Client: This site mixes acidic side chains and hydrogen-bonding groups with exposed leucines. How does a binder cover the greasy parts while satisfying the polar ones? The target is a response regulator transcription factor from Verrucomicrobiota, possibly just one domain, and the design is a 93-residue minibinder.

Target sequence: MTTLLLIEDDADTRENFATLLELEGYRVVVASNGREGLAVLSSEHPDLILCDISMPHGNGFEVLQTLRSDPATASIPFVFLTARGEREDLRHGMNLGADDYLCKPVTCEELLAAIRARLTRAVSTAGRLEPGPDFSSAGPLEGLGLTPREADVMLWVAQGKSNAEVAVILGMSDKTVKIHLSHIYVKLGVETRTAAALAAVQTLCRSGGVGEGSTSSR

Starting binder: SYSEEEMRVLMIGIEVVRTKVVKEEEDKREFRRLLDRLGRNPTRQTVKDVLRFLTYMIVKMYMEDPEKLSEEEKRELNKLRRGLLKFYRRLNQ

Computed backbone of the complex, before any changes:
Amino acid sequence: MTTLLLIEDDADTRENFATLLELEGYRVVVASNGREGLAVLSSEHPDLILCDISMPHGNGFEVLQTLRSDPATASIPFVFLTARGEREDLRHGMNLGADDYLCKPVTCEELLAAIRARLTRAVSTAGRLEPGPDFSSAGPLEGLGLTPREADVMLWVAQGKSNAEVAVILGMSDKTVKIHLSHIYVKLGVETRTAAALAAVQTLCRSGGVGEGSTSSR
Amino acid sequence: SYSEEEMRVLMIGIEVVRTKVVKEEEDKREFRRLLDRLGRNPTRQTVKDVLRFLTYMIVKMYMEDPEKLSEEEKRELNKLRRGLLKFYRRLNQ
């Protein structure tokens, strides 16, 4: 049974998300702050961590830093929940190795999709292959002729992030994101954001799903 | 089984959902259908179906219009969610 750790200081938000996740078939362990979350990590083995960073004194950042510094927990998917407009916090969290970032208010669909995407990735690498896009690395997108930065931009665009969200995640301006996208469109031979996103998803499905088996001549 | 007082507490929260949370006609029809199924056959699955619907709609309402409900109405919704979850957990696993 998949276990989620939810770290959220607001009791109403915590209880609603925990209820929703339990009904979706997850075992949910809750913590109301970073210290309590760290204590849970020492006694539980969560498959994914959802962590609010609304406490700027580094409770969520301390959890992420601790988790990444310990080889036993370094690979656990970590998703931040944050208020929109916290650019410095988003940058810091991504530099520490967060796997995703969700801005509140987050829809139920976005929350569950982000969780499933990170858990599906882990299941695929654990030996039961299930076809789907692999959003863990932008590396395969460089095979489309994209520079490393263009590949980074497209990785997040393919996940449905807006230009503003991509800008915050990657630590660049909205204008810089638009410039990268214009170059990406030319390189991919597409005219629309949707066409670019589709090409990226298709490429990430090939690298994440099967690899050598789907192109036996290789 | 659920006590009469526990059912009365849930009915208050259900009325808040029916009048304040669920706006669209297709959602109202779905809510009615789910409540009818629960009333006719109270099983772990029929409680789960109602609870999943309520949790989605309540979370959606808070995200879209966080000031729509009074503090008292919020308390009644929390009682409903907790009561249904408690009932779900009590039914055979």

Consultant: Binder helix 3 lies against target N16, T19, L20, L23 and C108, while helix 4 offers arginines to target E15 and E22. All structures and binding changes here are computed predictions, not observations. Each candidate is built on and compared with the reference, the best design so far.

Client: Binder Y56 rests against target L20 and C108, and binder M61 has no steady contact. What happens to binding with Y56R and M61L?

Consultant: It is predicted to go up, so both mutations enter the reference. R56 still touches target C108 and forms salt bridges with E24 and E109. Charge pairing plausibly helps, though its effect is not separated from that of M61L.

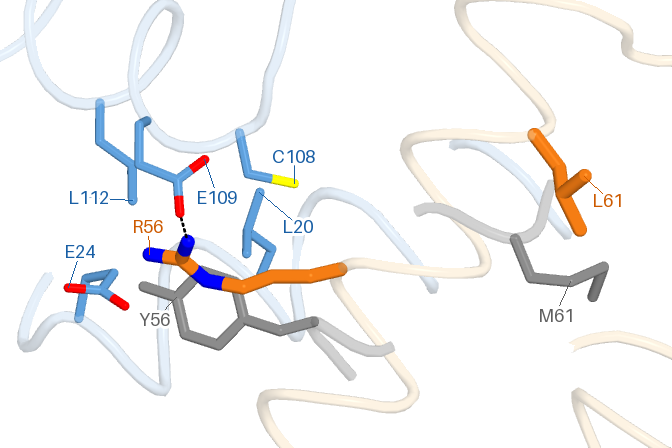
Y56R and M61L, old side chains gray and new ones orange, with target L20, E24, C108 and E109 in blue. The close-ups each come from a single predicted structure, whose polar contacts are dashed; the text goes by what most predictions agree on, which may be fewer bonds.

Client: Binder R52 pairs with target E24, while binder R81 pairs with E15 and hydrogen-bonds to N16 and T19. Do R52L and R81M favour binding or disfavour it?

Consultant: They disfavour it in the model, and the reference stands. L52 only leans on target L23, and M81 on N16. Neither can replace an arginine's polar bonds, which probably explains the loss.

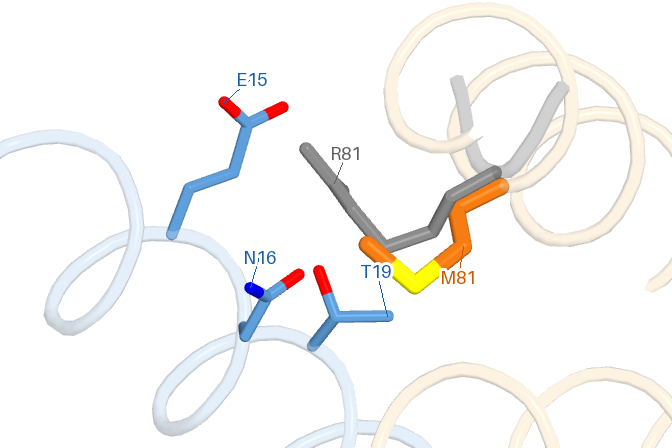
R81M beside target E15, N16 and T19.

Client: Binder V59 touches target N16, F17, L20 and C108, and binder R89 pairs with E22. What do V59W and R89K do to the strength of the complex?

Consultant: They are expected to weaken it, so neither is kept. K89 preserves the salt bridge, while W59 reaches target L111 and the V106 backbone. Binder K48 and L51 leave target L23, but the contacts do not clearly explain the decline.

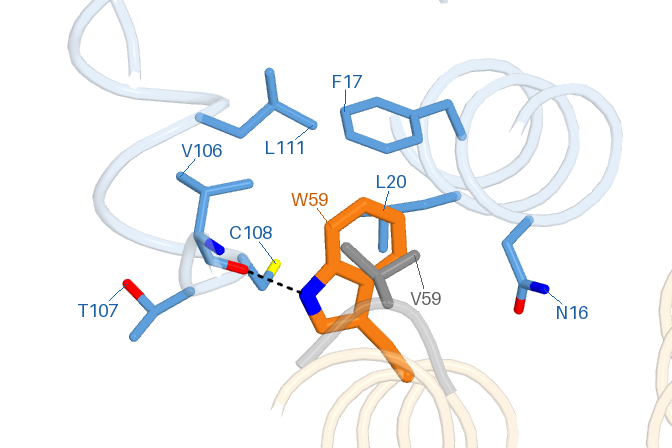
V59W among target N16, F17, L20, V106 and L111.

Client: Binder N78 hydrogen-bonds to target N16, and binder R82 pairs with E15. Do N78S and R82K impair binding or improve it?

Consultant: Predicted binding is impaired, and both are dropped. S78 and K82 only graze the target, and binder R81 loses its hydrogen bond to N16. The shorter side chains seem to lack the reach.

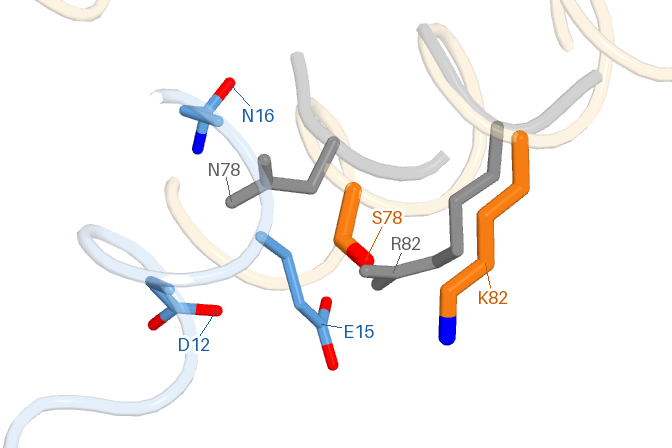
N78S and R82K near target D12, E15 and N16.

Client: Binder V59 sits against target N16, F17, L20 and C108, and binder Y62 against T13. With V59A and Y62H, does the binder become more or less sticky?

Consultant: Far stickier, by prediction, and this becomes the reference. A59 touches target N16 and T19, H62 meets N16, and binder K60 gains C108. Binder R52 and T55 take over from K48 and L51 at target L23. Smaller side chains may let helix 3 settle differently, but neither mutation can be credited alone.

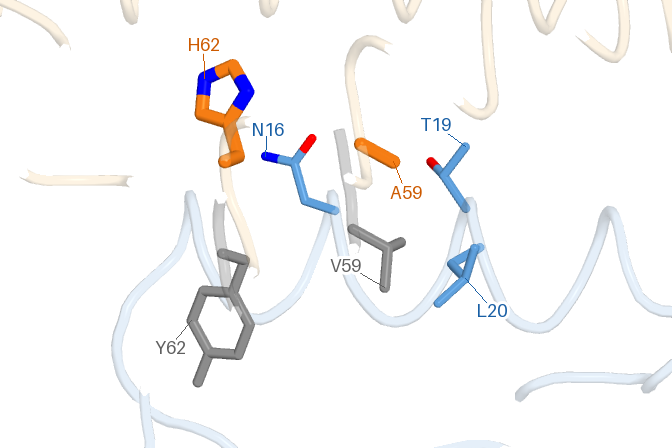
V59A and Y62H near target N16, T19 and L20, with the old binder laid onto the new pose.

Client: Binder R52 engages target L23 and E24, binder M63 touches F17, L20, V106, C108 and L111, and binder Y88 meets L23. What happens to binding with R52F, M63I and Y88W?

Consultant: Computed binding goes up, and all three carry forward. F52 and W88 lie against target L23, while I63 covers much the same hydrophobic patch as methionine. Binder H62 gains hydrogen bonds to target D12 and N16. A better nonpolar fit may contribute, alongside those bonds.

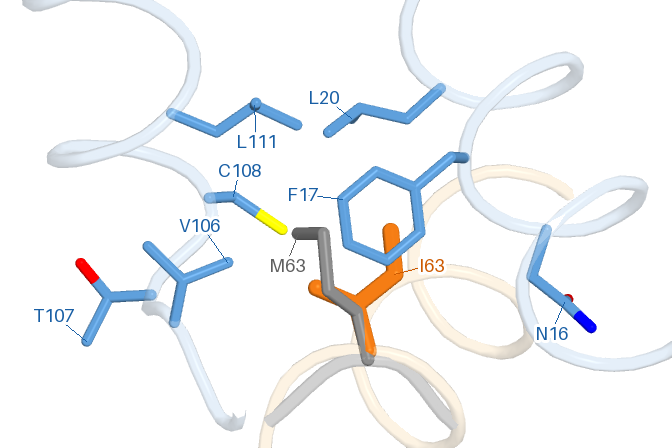
M63I among target N16, F17, L20, V106 and C108.

Client: Binder P66, in a loop, brushes target P105, and binder R81 bonds to E15, N16 and T19. Do P66N and R81F favour binding or disfavour it?

Consultant: They strongly disfavour predicted binding and are discarded. The binder cannot be placed reliably, so its new contacts are unknown. Phenylalanine cannot make arginine's polar bonds, a likely cost, though removing proline may also loosen the loop.

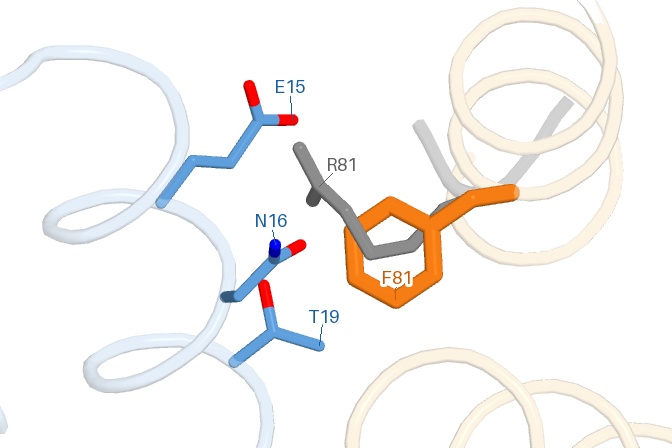
R81F with target E15, N16 and T19.

Client: Binder F52 rests on target L23, and binder D65, in the loop, has no lasting contact. What do F52R and D65E do to the strength of the complex?

Consultant: Nothing notable in the model, so the reference stays. R52 regains target E24 and the L23 backbone, E65 remains unengaged, and binder H62 loses its hydrogen bonds. Position 52 apparently accepts either residue, suggesting that the earlier gain owes more to M63I or Y88W.

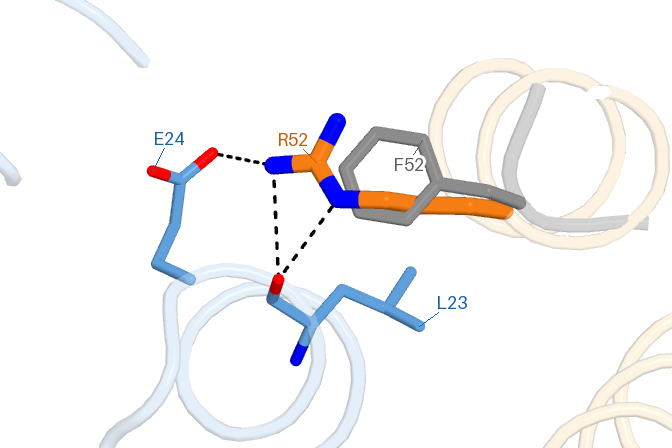
F52R beside target L23 and E24.

Client: Binder A59 touches target T19, binder N78 bonds to D12 and N16, and binder R89 pairs with E22. Do A59T, N78K and R89I impair binding or improve it?

Consultant: Modelled binding is severely impaired, and none is retained. T59 meets target N16 and L20, and K78 pairs with D12, but I89 abandons E22 and binder H62 loses its hydrogen bonds. The new salt bridge seemingly cannot repay the disruption.

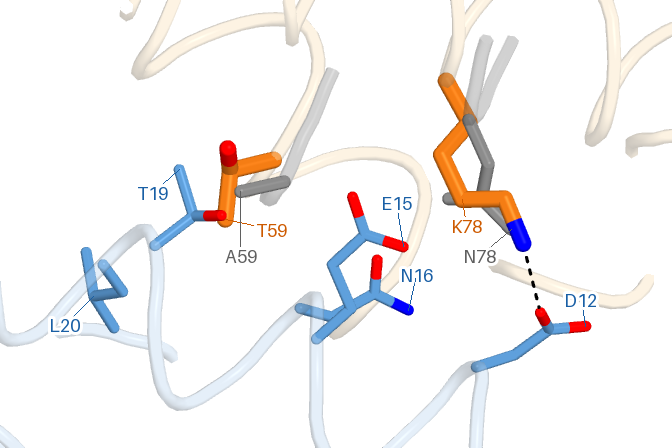
A59T and N78K near target D12, N16, T19 and L20.

Client: Binder A59 lies against target T19, which binder R81 also engages along with E15 and N16. With A59R and R81Q, is the binder more or less sticky?

Consultant: Much less sticky, the prediction says, and the reference holds. No dependable arrangement emerges. Arginine may crowd position 59, while glutamine lacks the charge to pair with target E15.

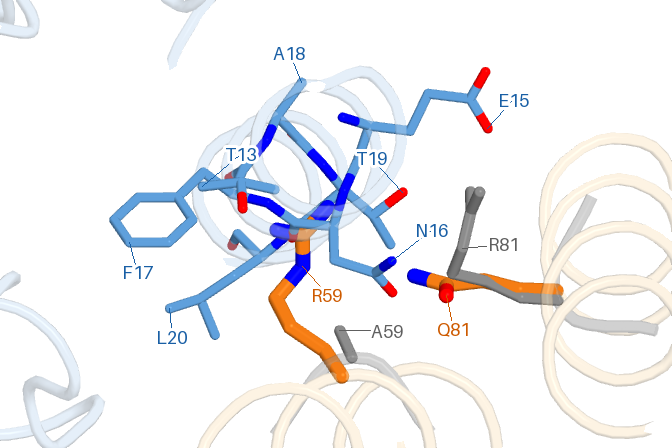
A59R and R81Q near target E15, N16, T19 and L20, with the candidate laid onto the earlier design's pose.

Client: Binder N78 bonds to target D12 and N16, and binder L85 touches T19. What happens to binding with N78H and L85Y?

Consultant: It is expected to go down, so both are set aside. Y85 adds contact with target L23 and a hydrogen bond to E22, but H78 merely touches D12, and binder H62 loses its bonds. The losses around target D12 and N16 may outweigh the added coverage.

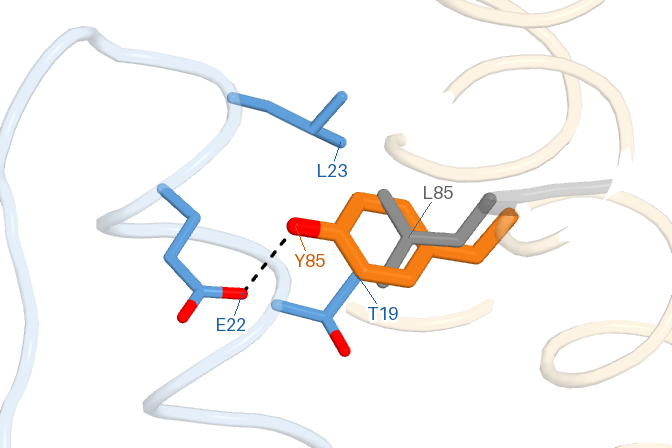
L85Y beside target T19, E22 and L23.

Client: Binder K60 touches target C108, binder I63 covers the patch around F17 and V106, and binder R81 holds E15, N16 and T19. Do K60W, I63E and R81L favour binding or disfavour it?

Consultant: They disfavour it heavily in the model, and none is adopted. The binder's placement is too uncertain to read contacts. Burying a carboxylate at 63 and removing the polar bonds at 81 are both plausible penalties.

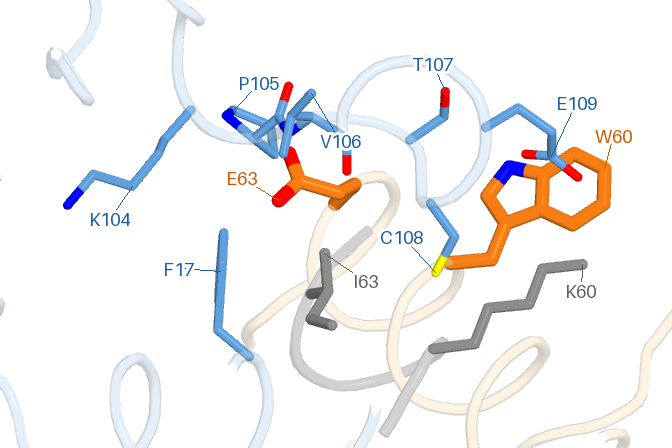
I63E and K60W near target F17, V106 and C108, with the candidate laid onto the earlier design's pose.

Client: Binder A59 and L85 both rest on target T19. What do A59E and L85G do to the strength of the complex?

Consultant: They are predicted to weaken it greatly, leaving the reference unchanged. Without a trustworthy structure, I can only infer that glutamate adds bulk and negative charge near an acidic surface, while glycine removes packing and may destabilize helix 4.

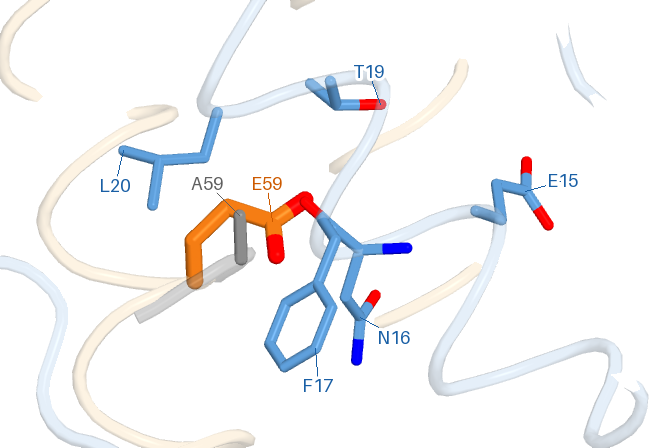
A59E with target E15, N16, T19 and L20.

Client: Binder E64 touches target T107 and bonds to the C108 backbone, while binder L85 meets T19. Do E64H and L85H impair binding or improve it?

Consultant: Computed binding is impaired, so neither stays. H85 hydrogen-bonds to target T19, but H64 only skims the target loop from P105 to T107. Losing the backbone bond may loosen this end of helix 3.

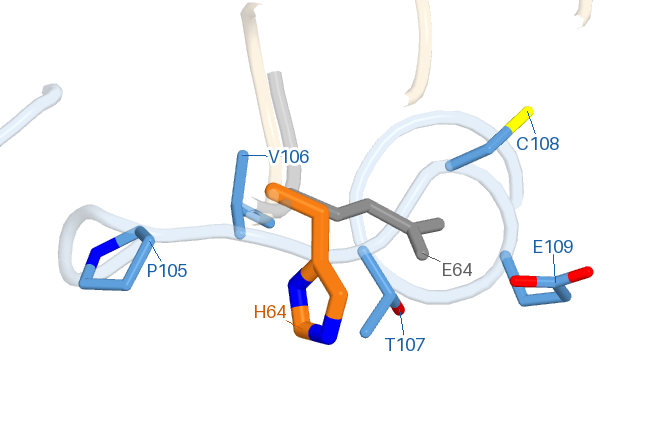
E64H beside target P105, V106, T107 and C108.

Client: Binder F52 touches target L23, and binder R56 lies across L20 and L23 while pairing with E24. With F52R and R56W, does the binder become more or less sticky?

Consultant: About equally sticky, by prediction, and the reference remains. W56 spreads over target L20, L23, E24 and L112, while R52 supplies the salt bridge to E24. The two positions appear able to trade roles.

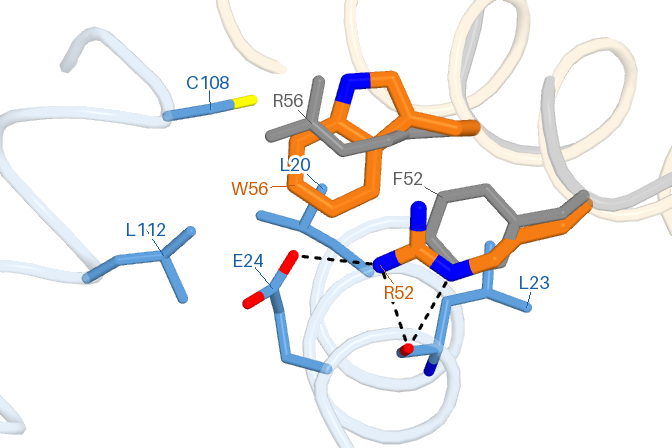
F52R and R56W near target L20, L23, E24 and L112.

Client: Which design is best overall?

Consultant: The one carrying R52F, Y56R, V59A, M61L, Y62H, M63I and Y88W, which is predicted to bind far better than the start.

Final binder: SYSEEEMRVLMIGIEVVRTKVVKEEEDKREFRRLLDRLGRNPTRQTVKDVLFFLTRMIAKLHIEDPEKLSEEEKRELNKLRRGLLKFWRRLNQ

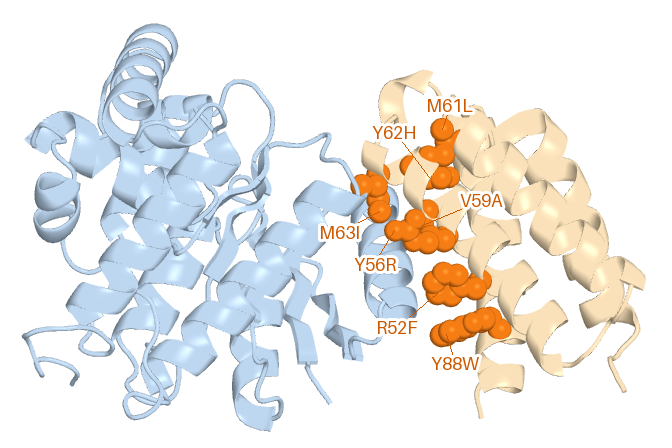
The final complex, target pale blue and binder pale orange, with side chains that differ from the start as orange spheres.

Client: What does this target want from a binder?

Consultant: On binder helix 4, the predictions favour precise polar partners: R81 for target E15, N16 and T19, N78 for D12 and N16, and R82 and R89 for E15 and E22. Binder L85 and W88 cover target T19 and L23.

On helix 3, they favour tiny A59, hydrogen-bonding H62, hydrophobic I63 against target F17, L20 and V106, and E64 at the C108 backbone. Binder positions 52 and 56 are more tolerant, accepting an aromatic residue at either when an arginine at the other pairs with target E24.

Because the mutations come in groups, individual blame is inferred. Still, the predictions argue against replacing binder R81, N78 or L85, enlarging A59, or putting an acid at 63. Extra contacts seem a poor trade for the polar network around target D12, E15 and N16.